# Fitting a two-helix minibinder to the ATP synthase delta subunit

A tyrosine marked out this binding site, with a broad ring for a partner to lie against and a hydroxyl for it to hydrogen bond with. It belonged to our target, ATP synthase subunit delta from a Flavobacteriia bacterium, and we began with a 66-residue minibinder that laid two helices across that mostly helical surface.

Target sequence: MKSTKSAIRYAKALLEMSIEQNIIDVILFDMQRIVTMADGSKEFVIFLNSPVVKSDKKILIIDKLLPKLQPLSSAFISLLTKNGRAPILHFIASGFVSLVEQHRGIVSGTITSAVALNEESRKKILSKLSATIQGELKLTEKINPALIGGFIITIGDKQIDASVSQQLKNLRQELTQ

Starting binder: ESFVERMKKLFRKYRDELVELGEEVLKSGSPEAKKKYRKLLKKIAKGFKGIEEEEEEEEEEEEEEE

Folding the sequences together gives this model.
């Protein structure tokens, strides 16, 4: 599907304009509101994709659902909607959030463990990863009881698997040479 | 000229009006402010649509060549 490629171009344009006007934070807040609403409401997504709601009416409804948008945010959304691009608005907003993180050197990832990590373990892992990662590291913690022990760290498309399950798999491979 | 640069030039042309009217709408929420803001968006809309159409034509040409 080519919608994601188109969304990135709009998100880049919005980011560049936000940088020029030194308003990245307030535009980011607006884009995050869109992402949150789309993630939390199937009805919102269906509405954006609806071919029967006319563009002018979509603009009015969006204004009611997302009040007090910044001038640039509101203008960009209204113009996209007027031109039939409301269905990709969610992807544009998500793309903008990702591009802002990239612009600021924020590195996002997930750490999955069998049980909640204690504060000491979390701090130690963050410290070690921060030493090797250029940028500010943001890890989301997930719990997967199916792990025997240890943890799995995922950053982008890279994964560090320090789970007991992976250690046993590695040992098995060595024994079956 | 890139899609991003074309968009930046378009919004830069109307930046002062956009900020002024947009802030007036946020502050007062008055029907008069909203009407002026929508009128400004109509001025921008032709350029916005033209930039989108140029980009869509360029994308379609690239896809057909492949």
């Amino acid at each position: 599907m080519k919608s994601t490629k188109s969304a990135i171009r709009y998100a880049k344009a919005l980011l560049e304009m936000s940088i020029e006007q030194n308003i990245i934070d307030v535009i980011l807040f607006d884009m995050q509101r869109i992402v949150t609403m789309a993630d939390g409401s199937k009805e919102f997504v269906i509405f954006l994709n609806s071919p029967v709601v006319k563009s002018d009416k979509k603009i009015l409804i969006i204004d009611k659902l997302l009040p007090k948008l910044q001038p640039l945010s509101s203008a960009f959304i209204s113009l996209l909607t007027k031109n039939g691009r409301a269905p990709i608005l969610h992807f544009i907003a998500s793309g903008f959030v990702s591009l802002v993180e990239q612009h600021r050197g924020i590195v996002s990832g997930t750490i999955t463990s069998a049980v909640a990590l204690n504060e000491e373990s979390r701090k130690k892992i963050l410290s070690k990863l921060s030493a090797t990662i250029q940028g500010e590291l943001k890890l989301t913690e997930k719990i997967n009881p199916a792990l025997i022990g240890g943890f799995i760290i995922t950053i982008g498309d890279k994964q560090i698997d320090a789970s007991v399950s992976q250690q046993l798999k590695n040992l098995r491979q060595e024994l079956t040479q | 000229e890139s899609f991003v640069e074309r968009m930046k030039k378009l919004f830069r042309k109307y930046r002062d009006e956009l900020v002024e009217l947009g802030e007036e709408v946020l502050k007062s929420g008055s029907p008069e402010a909203k009407k002026k803001y929508r009128k400004l968006l109509k001025k921008i809309a032709k350029g916005f649509k033209g930039i989108e159409e140029e980009e869509e034509e360029e994308e379609e040409e690239e896809e057909e060549e492949e």

All the structures and binding effects here were computed rather than measured, so they may be mistaken. A script chose the mutations and made each in the best design so far, which I'll call the parent sequence. Every comparison was with that parent, and every mutation was in the binder.

## 1. E52D

E52D was predicted to diminish binding sharply. Glu52, on the binder's second helix, had rested against the target's Tyr10 and hydrogen bonded to it. With aspartate, the model could not place the binder reliably. The charge was unchanged but the side chain was one carbon shorter, which suggested that reach mattered here.

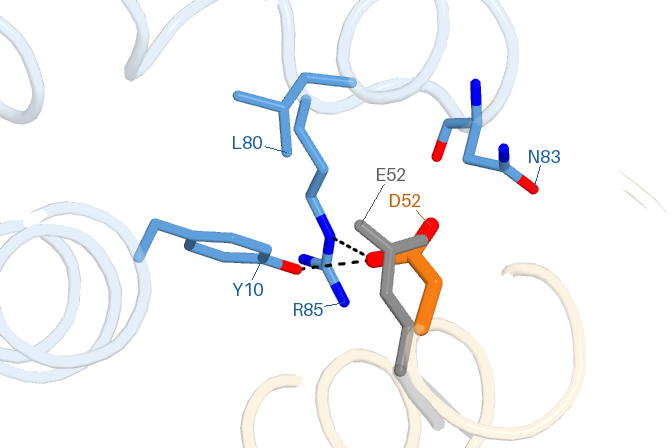
E52D near the target's Tyr10, Leu80, Asn83 and Arg85, with the old side chain gray, the new one orange and target residues blue. Only one of the repeated predictions is pictured each time, with dashes for its possible hydrogen bonds; a bond that most other predictions lack is treated as absent in the text.

## 2. F48L

For F48L, the predicted effect was strongly negative. The binder's Phe48, a turn earlier on that helix, had nestled against the target's Tyr10, Leu79 and Leu80. The leucine design had no dependable docked arrangement. Leucine is hydrophobic too, but it probably lacked the breadth to cover this patch as the ring had.

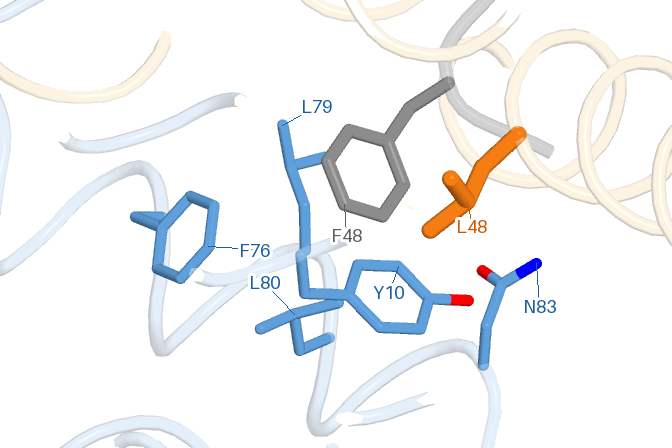
F48L with the target's Tyr10, Phe76, Leu79, Leu80 and Asn83.

## 3. I44L

The I44L design was less likely to bind, by the model. Ile44, also on the second helix, had leaned on the target's Leu79, and after the mutation the binder's placement became uncertain. These isomers differ in where they branch, so shape, more than greasiness, seemed to be at issue.

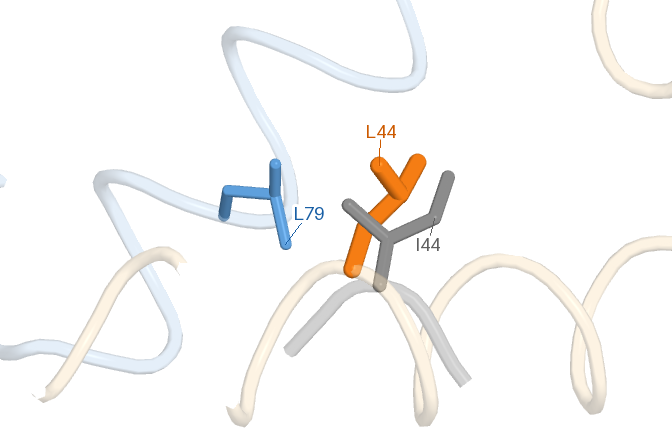
I44L beside the target's Leu79.

## 4. L41Y

L41Y brought a large predicted loss. On the second helix, Leu41 had sat against the target's Ala75, and with tyrosine no convincing complex emerged. Alanine's tiny side chain lets a neighboring helix come close, and a long aromatic group may have been too much for that gap.

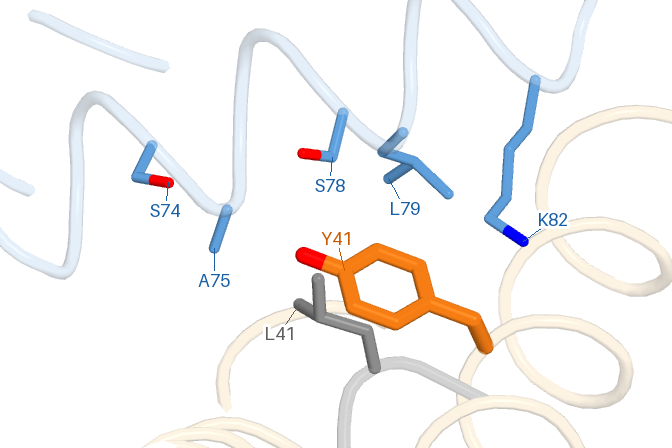
L41Y among the target's Ser74, Ala75, Ser78, Leu79 and Lys82.

## 5. L26Q

L26Q was predicted to boost binding. Leu26, on the binder's first helix, had only grazed the target's loop residues Lys68 and Leu69, whereas glutamine hydrogen bonded to the backbone of Leu69. Loops often leave backbone groups free for a polar partner, and that new bond plausibly explained the gain. Although the binder's Tyr37 lost its hydrogen bond to the backbone of the target's Ala75, this design became the parent sequence.

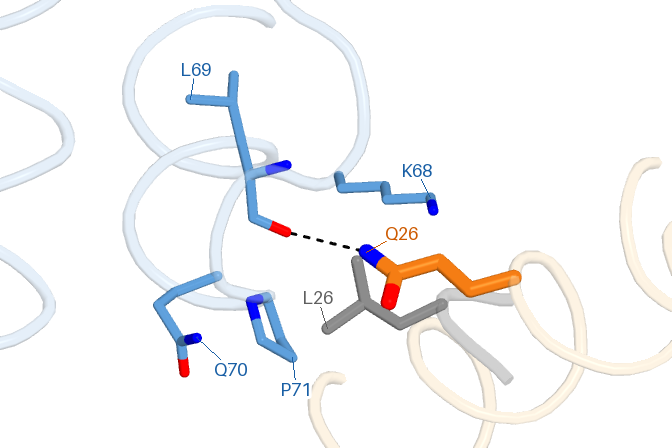
L26Q alongside the target's Lys68, Leu69, Gln70 and Pro71.

## 6. I44F

I44F was computed to be highly unfavorable. Where isoleucine had met the target's Leu79, phenylalanine reached Ala75 as well, but the binder shifted. The backbone of its Ala45 gained a hydrogen bond to the target's Asn83, while its Lys8 stopped resting against the target's Glu20. Together with the leucine result, this suggested a space shaped for isoleucine, where extra contact could not make up for a disturbed fit.

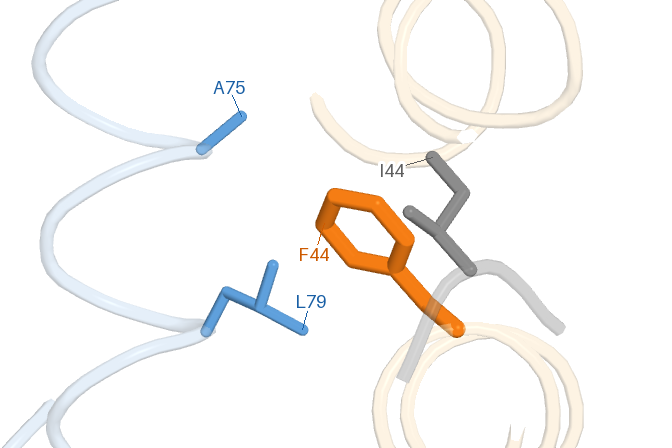
I44F next to the target's Ala75 and Leu79.

## 7. K8R

K8R left predicted binding about the same. Lys8, on the first helix, had lain along the target's Glu16, Met17 and Glu20, forming salt bridges with the glutamates. Arginine covered the same residues but kept only the bridge to Glu20.

Elsewhere, the binder's Gln26 and Glu52 picked up contact with the target's Lys68 and Asn83, respectively, and the binder's Glu5 no longer sat close to the like-charged Glu16. These changes may have balanced out, and the parent sequence kept its lysine.

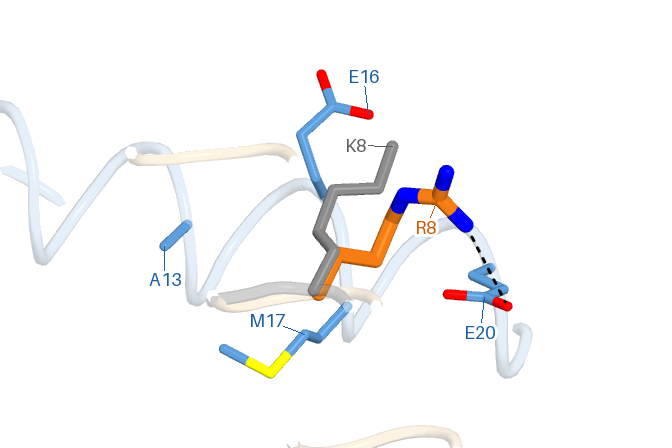
K8R facing the target's Ala13, Glu16, Met17 and Glu20.

## 8. Y37E

With Y37E, the binder was far less likely to bind, by the model. In the parent sequence, Tyr37 on the second helix had merely brushed the target's Pro71, Ser74 and Ala75, yet glutamate left the docking unresolved. Such light contacts did not explain so large a loss. The ring might have supported the binder's own fold, or a charge might have been unwelcome beside this uncharged patch.

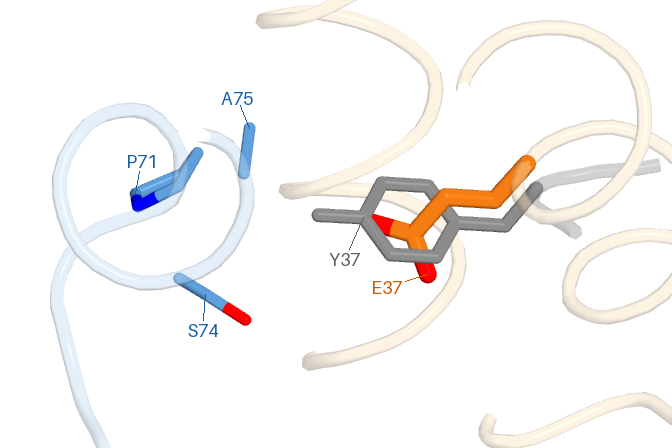
Y37E near the target's Pro71, Ser74 and Ala75.

## 9. F3L

The predicted effect of F3L was negative, and large. Phe3, at the start of the first helix, had pressed against the target's Arg9 and Tyr10. With leucine, the model found no trustworthy way to seat the binder. A flat aromatic face suits both arginine and tyrosine neighbors, and a branched aliphatic group was presumably a poor substitute.

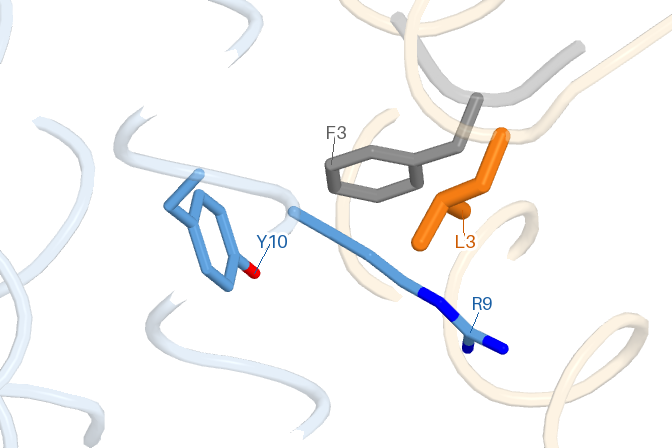
F3L beside the target's Arg9 and Tyr10.

## 10. M7F

M7F was predicted to diminish binding greatly. Met7, on the first helix, had fitted against the target's Ala13, and phenylalanine left the binder without a well-defined position. Methionine is slender and can bend into a narrow space, so a rigid ring probably crowded this close approach between helices.

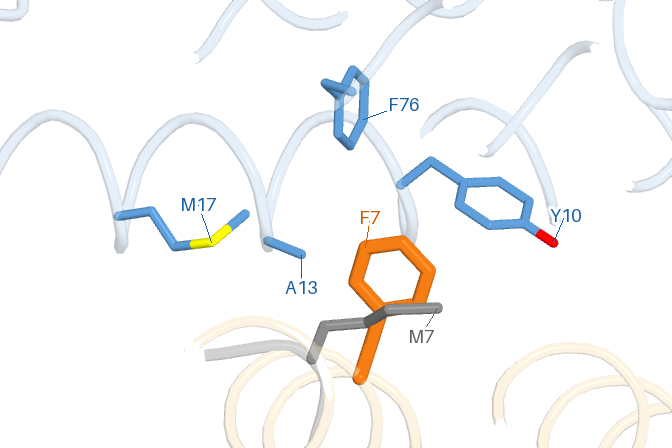
M7F amid the target's Tyr10, Ala13, Met17 and Phe76.

## 11. E58I

E58I gave no appreciable predicted gain or loss. Position 58 lay in the glutamate-rich end of the second helix, where neither side chain made lasting contact with the target. The binder's Gln26 gained contact with the target's Lys68, and its Tyr37 recovered the bond to the backbone of the target's Ala75. Those distant adjustments brought no net benefit, and the mutation was dropped.

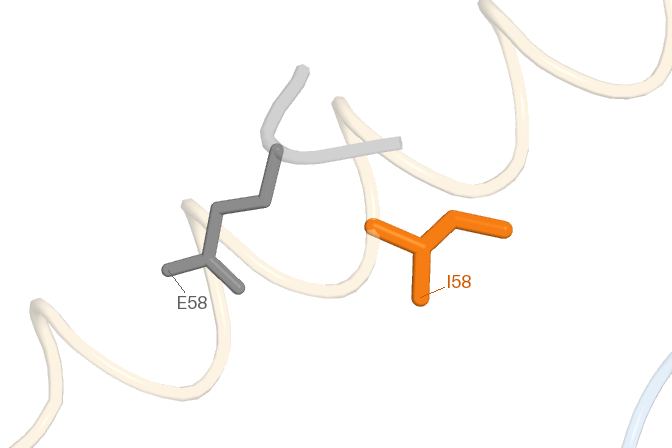
E58I, with the old binder superimposed on the new pose and no target residue near enough to show.

## 12. F3N

F3N came out as a heavy predicted loss. The binder gave up the ring that had lain against the target's Arg9 and Tyr10, and its position again became doubtful. Neither hydrophobic leucine nor polar asparagine had replaced phenylalanine, which pointed to a need for its size or aromatic surface.

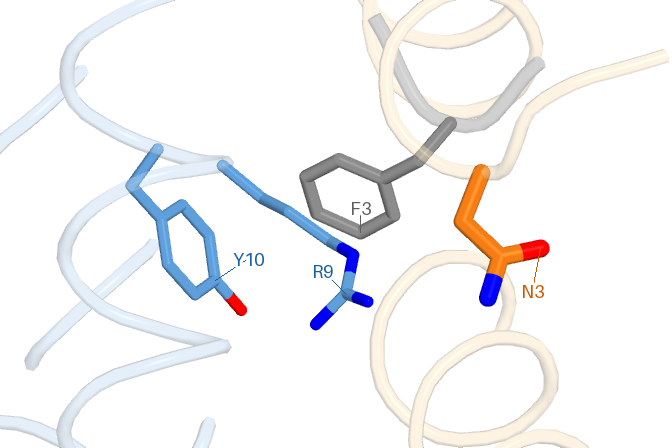
F3N with the target's Arg9 and Tyr10.

## 13. Q26E

Q26E was computed to be unfavorable. The binder's Gln26 had hydrogen bonded to the backbone of the target's Leu69, but glutamate lost that bond and only skimmed Lys68. Glutamine's amide can donate a hydrogen bond to a backbone carbonyl, which neither charged glutamate nor the original leucine side chain can do. A need for a donor would account for all three results.

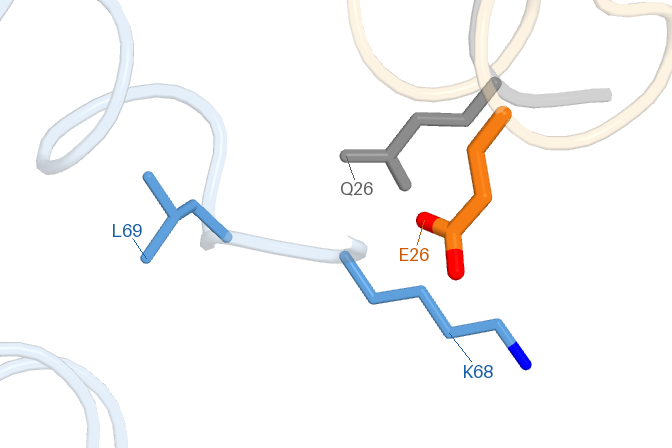
Q26E by the target's Lys68 and Leu69.

## 14. R15T

By the model, R15T made the design much less likely to bind. Arg15, on the first helix, had stretched along the target's Gln21, which the short threonine scarcely reached. The binder's Lys8 also lost contact with the target's Met17. Lost reach was a likely cause, perhaps compounded by threonine's weaker preference for helices.

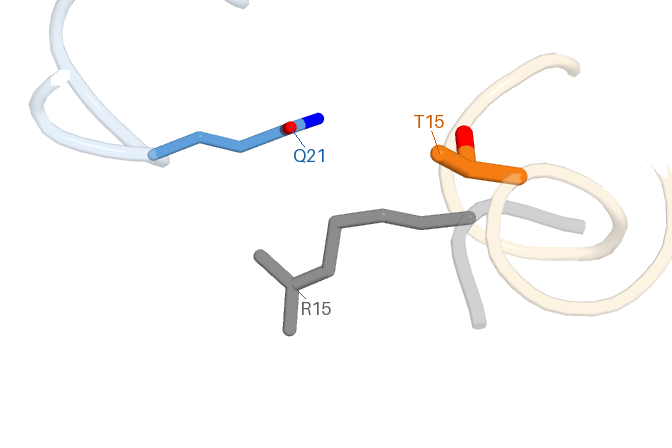
R15T opposite the target's Gln21.

## 15. V4D

For V4D, the predicted effect was severely negative. Val4, on the first helix, had tucked against the target's Lys12, Ala13 and Glu16, and the aspartate design could not be docked with any certainty. Despite the charged neighbors, valine had probably been covering nonpolar surface, including their carbon stems. Aspartate would have been costly to bury there and could have repelled Glu16.

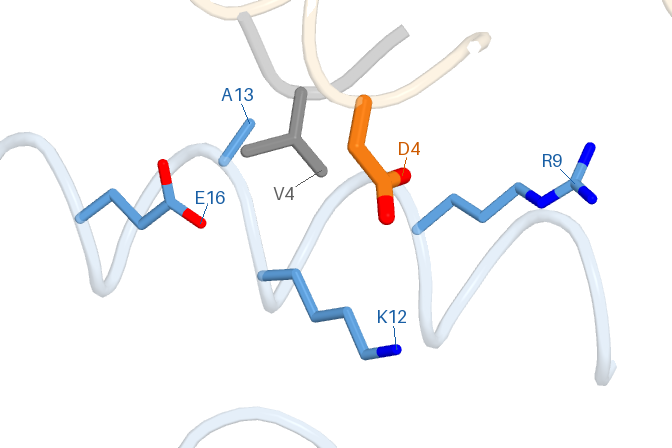
V4D among the target's Arg9, Lys12, Ala13 and Glu16.

## 16. E62L

E62L was computed to be essentially neutral. Near the end of the second helix, neither glutamate nor leucine held any persistent contact with the target, so the added hydrophobic surface apparently had nothing to meet. The binder's Gln26 again gained contact with the target's Lys68, but the parent sequence stayed as it was.

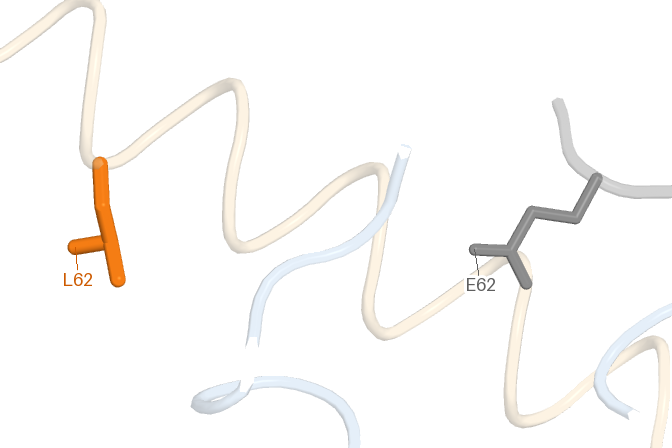
E62L, with no target residue close enough to be drawn.

## 17. L18I

L18I produced a predicted gain. Leu18, on the first helix, had touched the target's Ala75, and isoleucine kept that contact while adding Pro71. Elsewhere, the binder's Gln26 settled against the target's Lys68, and its Lys8 lost contact with the target's Met17. The Lys68 contact had also appeared in neutral designs, so a closer fit against the proline was the likelier explanation. This mutation was carried forward.

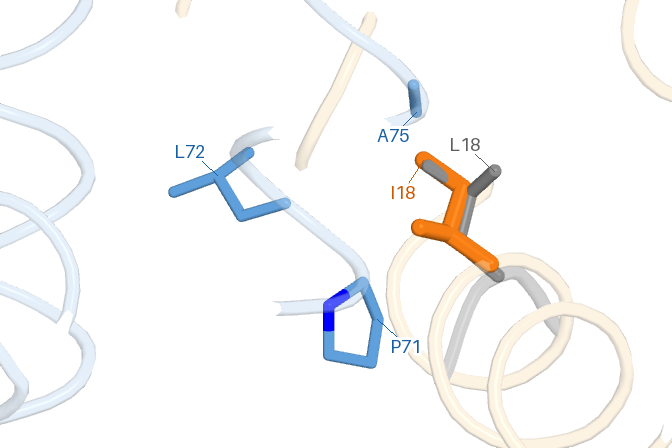
L18I with the target's Pro71, Leu72 and Ala75.

## What this target wants

The best design overall was L18I+L26Q, which the model placed confidently and found far more likely to bind than the starting binder.

Final binder: ESFVERMKKLFRKYRDEIVELGEEVQKSGSPEAKKKYRKLLKKIAKGFKGIEEEEEEEEEEEEEEE

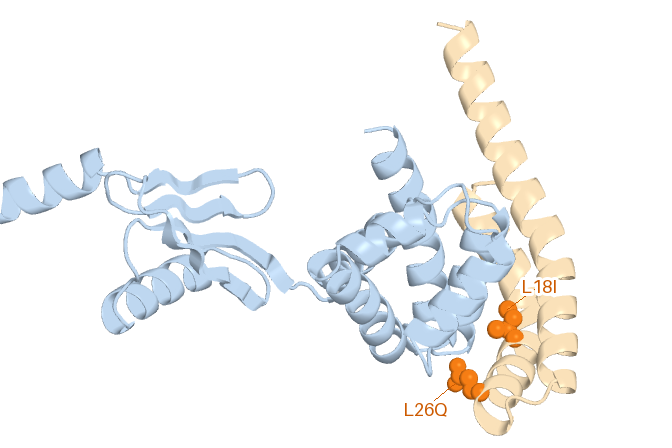
The whole final complex, with the target pale blue, the binder pale orange and the side chains that differ from the start as orange spheres.

Around the target's Tyr10, the predictions favored aromatic rings at binder positions 3 and 48 and the reach of glutamate at 52. Against the target's Ala13, they favored compact, nonpolar Val4 and flexible Met7. Along the target's Pro71, Ala75 and Leu79, they preferred the binder's Ile18, Tyr37, Leu41 and Ile44. The binder's Phe11 sat against the target's Met17, Leu72, Phe76 and Leu79, though it was never varied.

At the edges, the predictions favored a hydrogen bond donor at binder position 26 for the target's Leu69 backbone, and long Arg15 for the target's Gln21. Lysine and arginine served about equally at binder position 8, facing the target's acidic Glu16 and Glu20. Salt bridges also linked the binder's Arg12 to Glu20, its Glu55 and Glu59 to Arg9, and its Glu52 and Glu56 to Arg85, although their individual worth went untested.

The changes to avoid, by these predictions, were smaller side chains at binder positions 3, 15, 48 and 52, bulky rings at 7, 41 and 44, and negative charges at 4, 26 and 37. Hydrophobic residues at 58 and 62 added nothing. Above all, the model favored a particular shape at each spot: exchanging leucine and isoleucine helped at position 18 and hurt at position 44.